The target is the FAD assembly factor SdhE from Pseudomonadota.

Target sequence: MDRNRLFWASRRGMLELDLVLLPFLDNIYETLEPEDQQRYVRLMDEQDQDLFAWFMRREDPADPDLLRIVQIIRDNTGLQQ

Starting binder sequence: SSKEEIEYLLRRLLGKMRVLIEKLKVAGPKEMEIIVSRVAMFKRLVNFFAIPEIKRIFDKLYPEYLRILLRRRAEQ

Folding the sequences together gives this model.
């Protein structure tokens, strides 16, 4: 996926999500293995309400691939204290 | 750059915090749960980025939020 398109997909317009996803994209995404990068791209297709539940309410997605990337994001943004 | 964008978003977070405090004064039970969840995340994000001016402002708002929350819960 084009990096500019990935940036726009990552910018959700909700302050909490933007503060989680945009620093992750900027600082961590490039360090991921290709399969995890693809999991991040898939994650961006999900609705904001689901993303909010997974990051803000600490709910887990049912899909194992989504769960894996959600956990990676939590580990790299301080959400898993 | 990235730091400037984070500070901008955190300042918008502080503005939203003030709005949520006002809404909390009259919110119904469902809206109160949403506000509590959002403020908990605001606190975590402010602490994570650890920008002194942002944290100083948030630390003035948070006690006001808590006072209102405790009053609203006592009214139930």
């Amino acid at each position: 996926m084009d990096r500019n398109r990935l940036f726009w997909a990552s910018r959700r317009g909700m302050l909490e999500l933007d503060l989680v996803l945009l620093p992750f994209l900027d600082n961590i995404y490039e360090t991921l293995e290709p399969e995890d990068q693809q999991r991040y791209v898939r994650l961006m297709d999900e609705q904001d309400q689901d993303l909010f539940a997974w990051f803000m309410r600490r709910e887990d997605p049912a899909d194992p691939d989504l769960l894996r990337i959600v956990q990676i994001i939590r580990d790299n943004t301080g959400l898993q204290q | 750059s990235s730091k400037e964008e984070i500070e901008y978003l955190l300042r918008r977070l502080l503005g939203k915090m003030r709005v949520l405090i006002e809404k909390l004064k009259v919110a119904g039970p469902k809206e109160m749960e949403i506000i509590v969840s959002r403020v908990a995340m605001f606190k975590r994000l402010v602490n994570f980025f650890a920008i002194p001016e942002i944290k100083r402002i948030f630390d003035k708002l948070y006690p006001e939020y808590l006072r209102i929350l405790l009053r609203r819960r006592a009214e139930q």

All structures and binding outcomes here are computed predictions, and none has been checked by experiment.

Q: The starting binder is the first parent. Its L9, on helix 1, rests against target L19, and its M41, on helix 2, touches target E16, M56 and L79. What does L9W/M41I do?

A: Predicted binding is reduced, and the parent stays. The design cannot be placed reliably on the target, so contacts offer no explanation, and either mutation could be responsible.

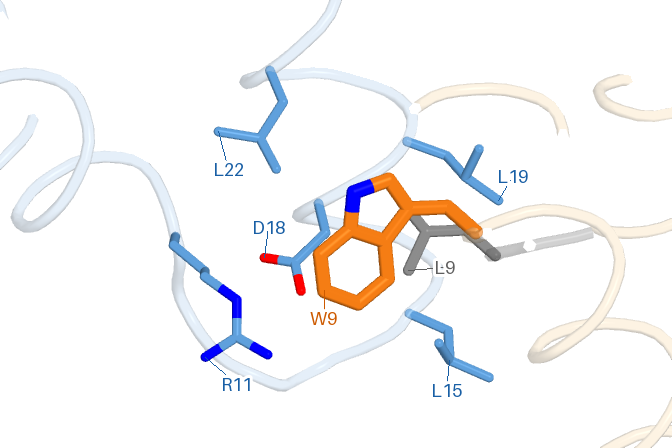
L9W, with the old side chain in gray, the new one in orange, and target R11, L15, D18, L19 and L22 in blue. Throughout, dashed lines are the polar contacts of just the one model drawn; the text goes by what most predictions agree on, which may be fewer bonds.

Q: Binder S2 hydrogen-bonds to target D26, and binder F42 lies against target E16. How does S2R/F42Y fare?

A: It is a better predicted binder and becomes the parent. R2 forms a salt bridge with target D26, and Y42 adds a hydrogen bond to target E16, whose salt bridge shifts from binder R38 to K16. Both mutations plausibly suit these acidic partners, though their effects cannot be separated.

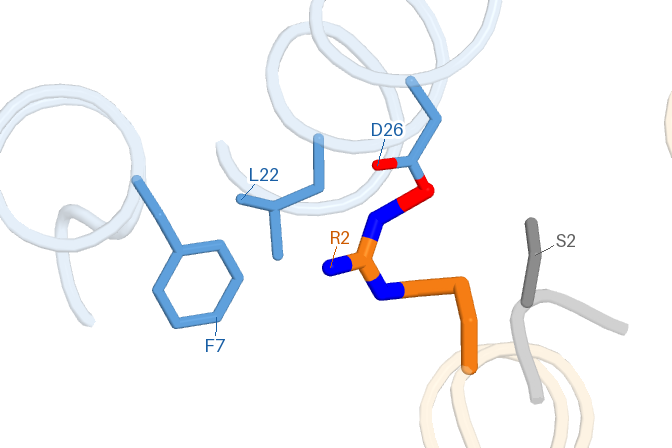
S2R beside target F7, L22 and D26.

Q: L13, on binder helix 1, contacts target L19. What follows from L13T?

A: Predicted binding is greatly reduced, and no dependable pose emerges. Threonine is probably too short and polar to cover the target leucine, and it is less suited to a helix.

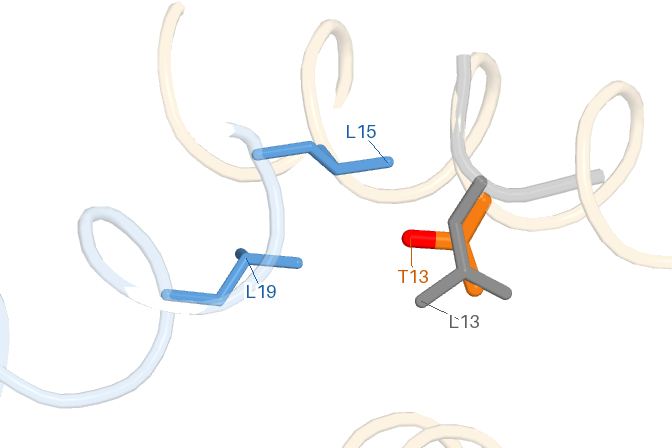
L13T with target L15 and L19.

Q: F48, on binder helix 2, lies against the target loop at T77 and G78. What is the effect of F48E?

A: The design is a much poorer predicted binder, with no reliable placement. A likely cost is the exchange of a broad ring for a charge that prefers water.

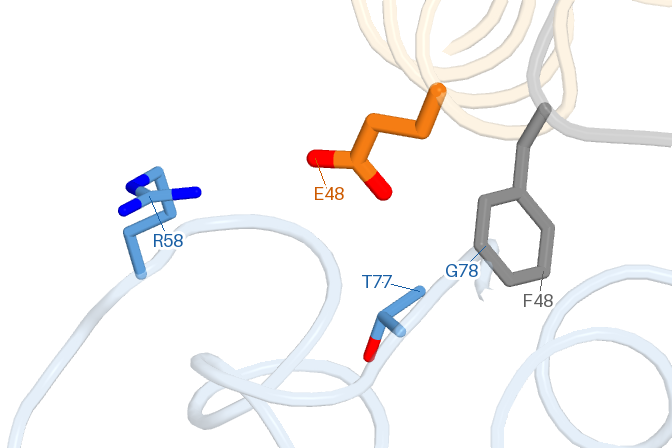
F48E near target R58, T77 and G78.

Q: Binder F49 touches target L19 and P23, while L70, on binder helix 3, has no steady target contact. How does F49H/L70A compare with the parent?

A: Predicted binding is improved, and both mutations carry forward. H49 keeps the ring's contacts and adds a hydrogen bond to the backbone of target L19, while A70 stays out of the interface. The new bond may help, but neither mutation is tested alone.

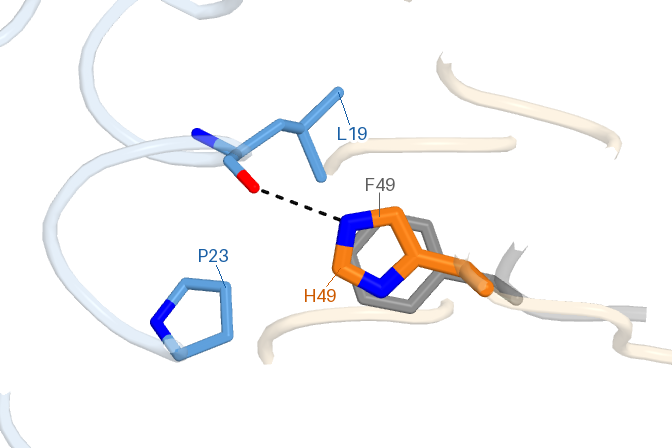
F49H with target L19 and P23.

Q: R38, on binder helix 2, leans on target F52. What happens with R38H?

A: Predicted binding is essentially unchanged, so the parent keeps R38. Histidine also touches target F52, suggesting that this contact does not require arginine.

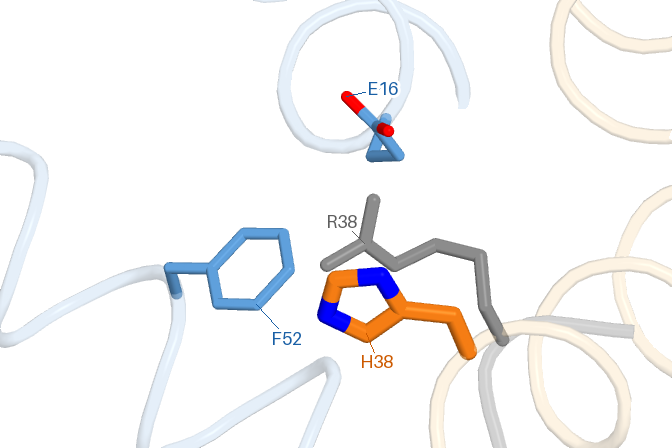
R38H beside target E16 and F52.

Q: Binder R38 meets target F52, and binder Y42 touches and hydrogen-bonds to target E16. What does R38A/Y42R do?

A: This is a far poorer predicted binder, without a trustworthy pose. Alanine may cover too little of target F52, or arginine may be a poor substitute for the tyrosine ring despite its complementary charge.

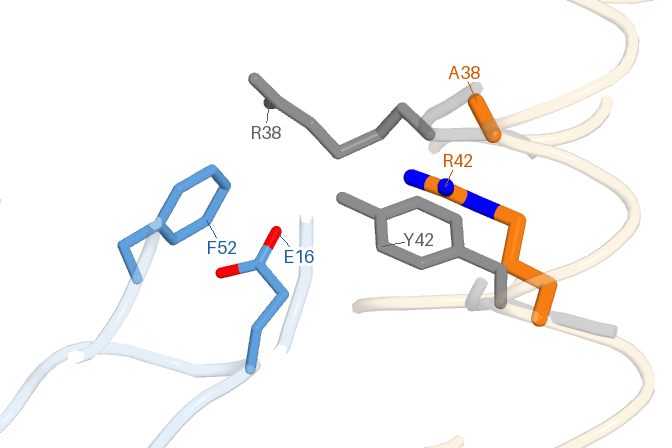
R38A/Y42R with target E16 and F52.

Q: In the current parent, F48 covers target N76, T77 and G78. How does F48T fare?

A: Predicted binding is sharply reduced. T48 only grazes target G78, so a small side chain apparently cannot span the surface that the ring covers.

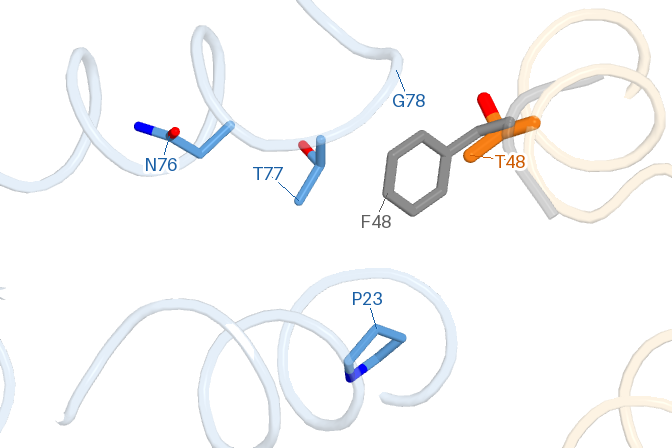
F48T near target P23, N76, T77 and G78.

Q: L10, on binder helix 1, sits against target L19. What comes of L10S?

A: The design is a poorer predicted binder. S10 has no steady target contact, binder I6 leaves target L19, and the salt bridges from binder E5 to target R11 and binder K16 to target E16 disappear. Binder E5 now lies by target L22 and the like-charged D26. The leucine probably helps hold helix 1 in position.

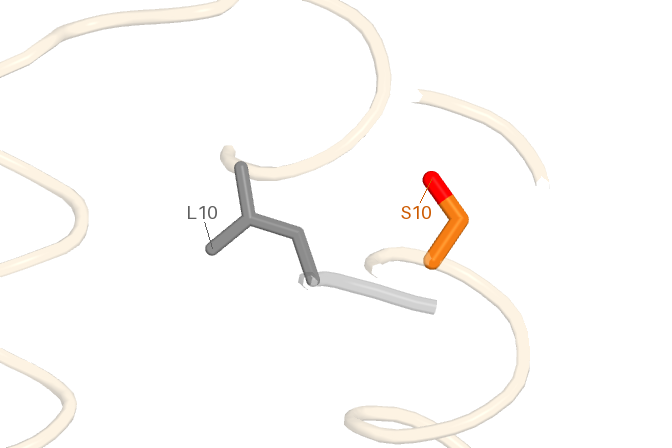
L10S, with the old binder laid onto the new pose and no target residue close enough to draw.

Q: Binder M41 touches target M56 and L79. Binder H49 contacts target L19 and P23 and hydrogen-bonds to the L19 backbone. What is the effect of M41L/H49Y?

A: Predicted binding is greatly reduced. Y49 keeps the histidine's contacts, while L41 touches target E16 and M56 but misses L79, and binder L13 loses target L15. Branched leucine may fit less well than flexible methionine, although the larger tyrosine could also contribute.

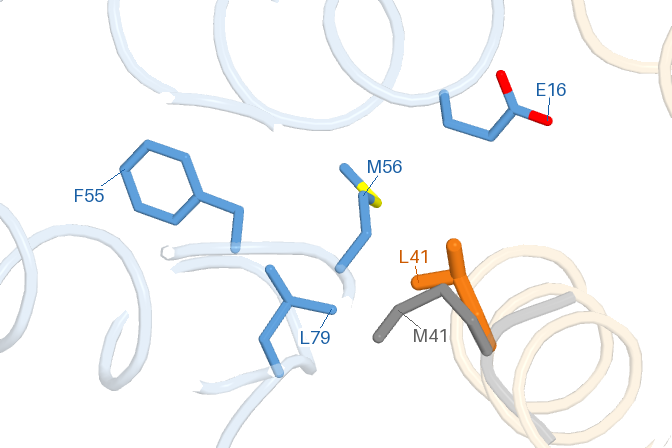
M41L among target E16, F55, M56 and L79.

Q: L45, on binder helix 2, contacts target L19. How does L45Y compare?

A: It is a much poorer predicted binder, and its position on the target is uncertain. There may be too little room here for a bulky ring with a polar tip.

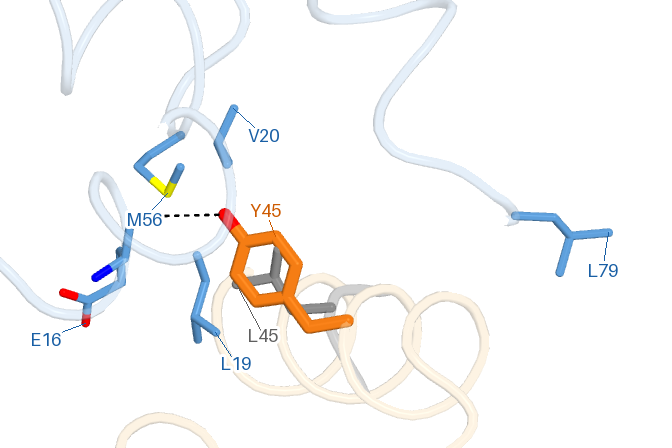
L45Y with target E16, L19, V20, M56 and L79.

Q: Binder R38 still rests on target F52. What does R38I do?

A: Predicted binding is improved, making this design the parent. I38 keeps the contact with target F52, while binder M41 gains target R58 and binder L45 gains target M56. A compact hydrophobic side chain seems to suit this aromatic patch better than arginine or histidine.

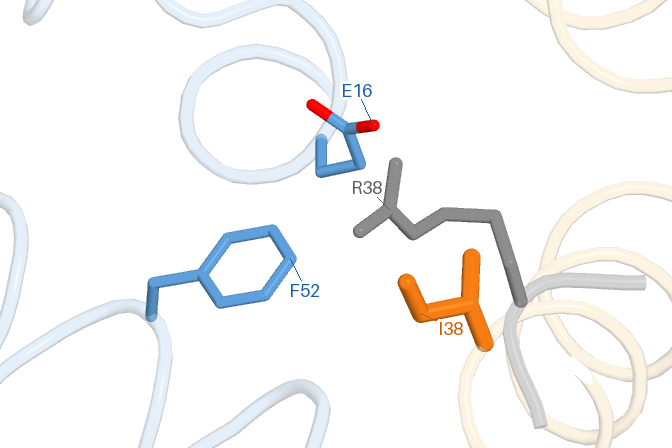
R38I beside target E16 and F52.

Q: R44, on binder helix 2, touches target L79 and hydrogen-bonds to the backbone of target Q80, while lying near the like charge of target R58. What happens with R44M?

A: Predicted binding is greatly reduced, and no reliable complex is modelled. Removing the charge repulsion is evidently not enough, and there are no contacts to show why methionine fares so badly.

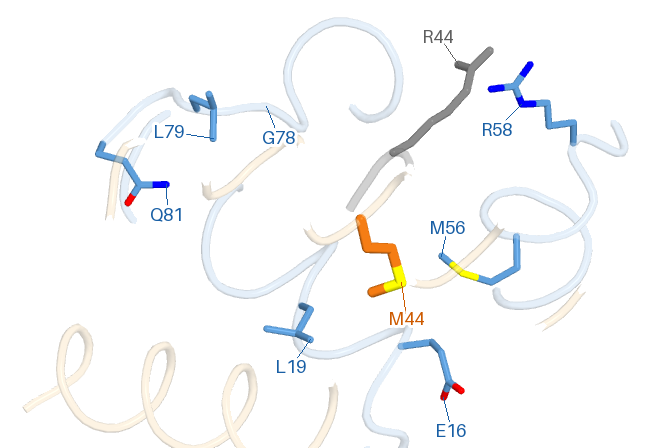
R44M with surrounding target residues, including M56, R58, G78 and L79.

Q: Binder F48 lies across target N76, T77 and G78, and L66, on binder helix 3, makes no lasting target contact. How does F48Y/L66Q fare?

A: Predicted binding is about the same, and neither mutation is kept. Y48 touches target T77 and G78 and hydrogen-bonds to the backbone of target N76, while Q66 remains uninvolved. Set beside F48E and F48T, this suggests that the ring matters more than an added polar group.

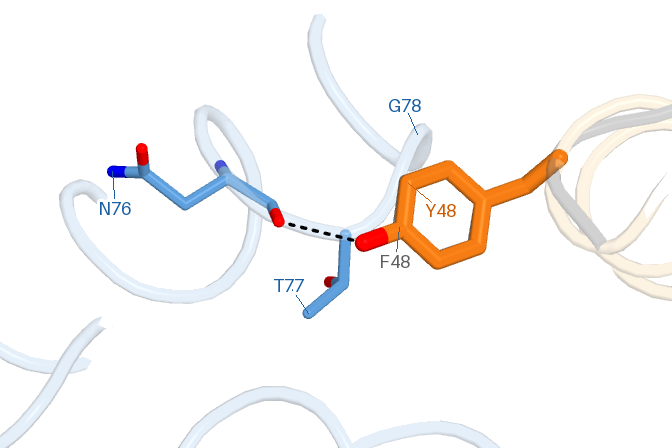
F48Y with target N76, T77 and G78.

Q: The parent's R44 still reaches target L79 and the Q80 backbone, close to target R58. What follows from R44G?

A: The design is a better predicted binder and replaces the parent. G44 only brushes target G78, but binder E33 and S37 gain hydrogen bonds to target R58, the first through backbone. Binder S37 trades its hydrogen bond to target M56 for packing, and the contacts gained with R38I are lost. Since methionine also removes the charge, the benefit may come from clearing space around target R58 as well.

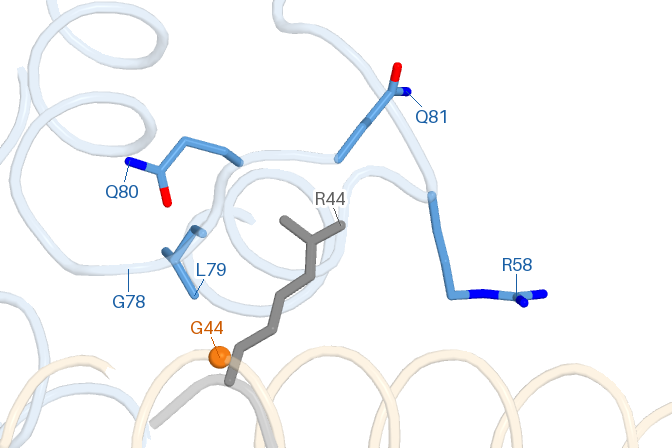
R44G near target R58, G78, L79, Q80 and Q81.

Q: Binder L9 now touches target L15 and L19. What is the effect of L9F?

A: Predicted binding is reduced, so L9 stays. F9 keeps both contacts and adds target D18, which does not by itself explain the loss. Together with L9W/M41I, the result hints that aromatic bulk fits less well here than leucine.

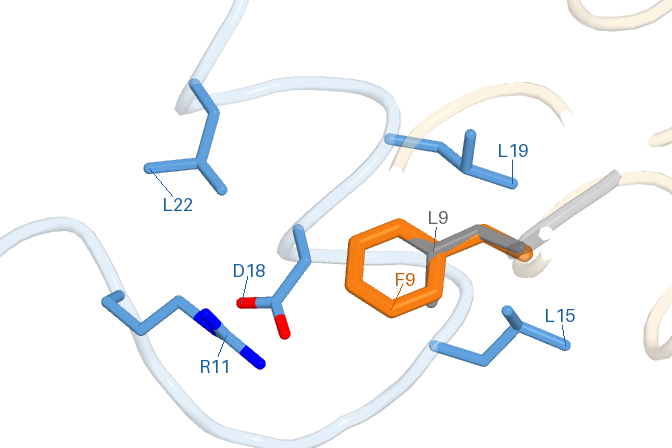
L9F among target R11, L15, D18, L19 and L22.

The best design overall carries S2R/R38I/F42Y/R44G/F49H/L70A and is a far better predicted binder than the start.

Final binder sequence: SRKEEIEYLLRRLLGKMRVLIEKLKVAGPKEMEIIVSIVAMYKGLVNFHAIPEIKRIFDKLYPEYLRILARRRAEQ

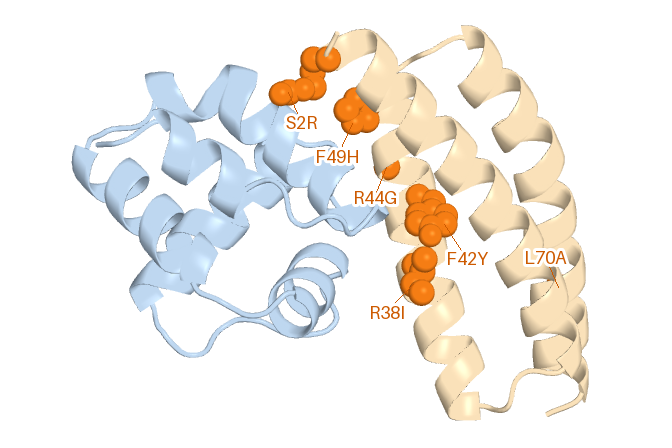
The whole final complex, with the target in pale blue, the binder in pale orange, and side chains that differ from the start as orange spheres.

Against SdhE, the predictions favor a closely fitted hydrophobic center. Binder leucines 9, 10, 13 and 45 cover the target patch around L15 and L19, binder I38 and M41 meet target F52 and M56, and an aromatic ring at binder position 48 spans target N76 to G78. The favored designs add polar partners around this center: R2 for target D26, K16 and Y42 for target E16, and H49 for the backbone of target L19, though none is tested alone. At binder position 44, glycine is preferred to arginine and especially to methionine, perhaps because it leaves room for target R58.

The predictions disfavor small polar residues at binder positions 10, 13 and 48, a negative charge at 48, and aromatic bulk at 9 or 45. They also argue against the pairs R38A/Y42R and M41L/H49Y.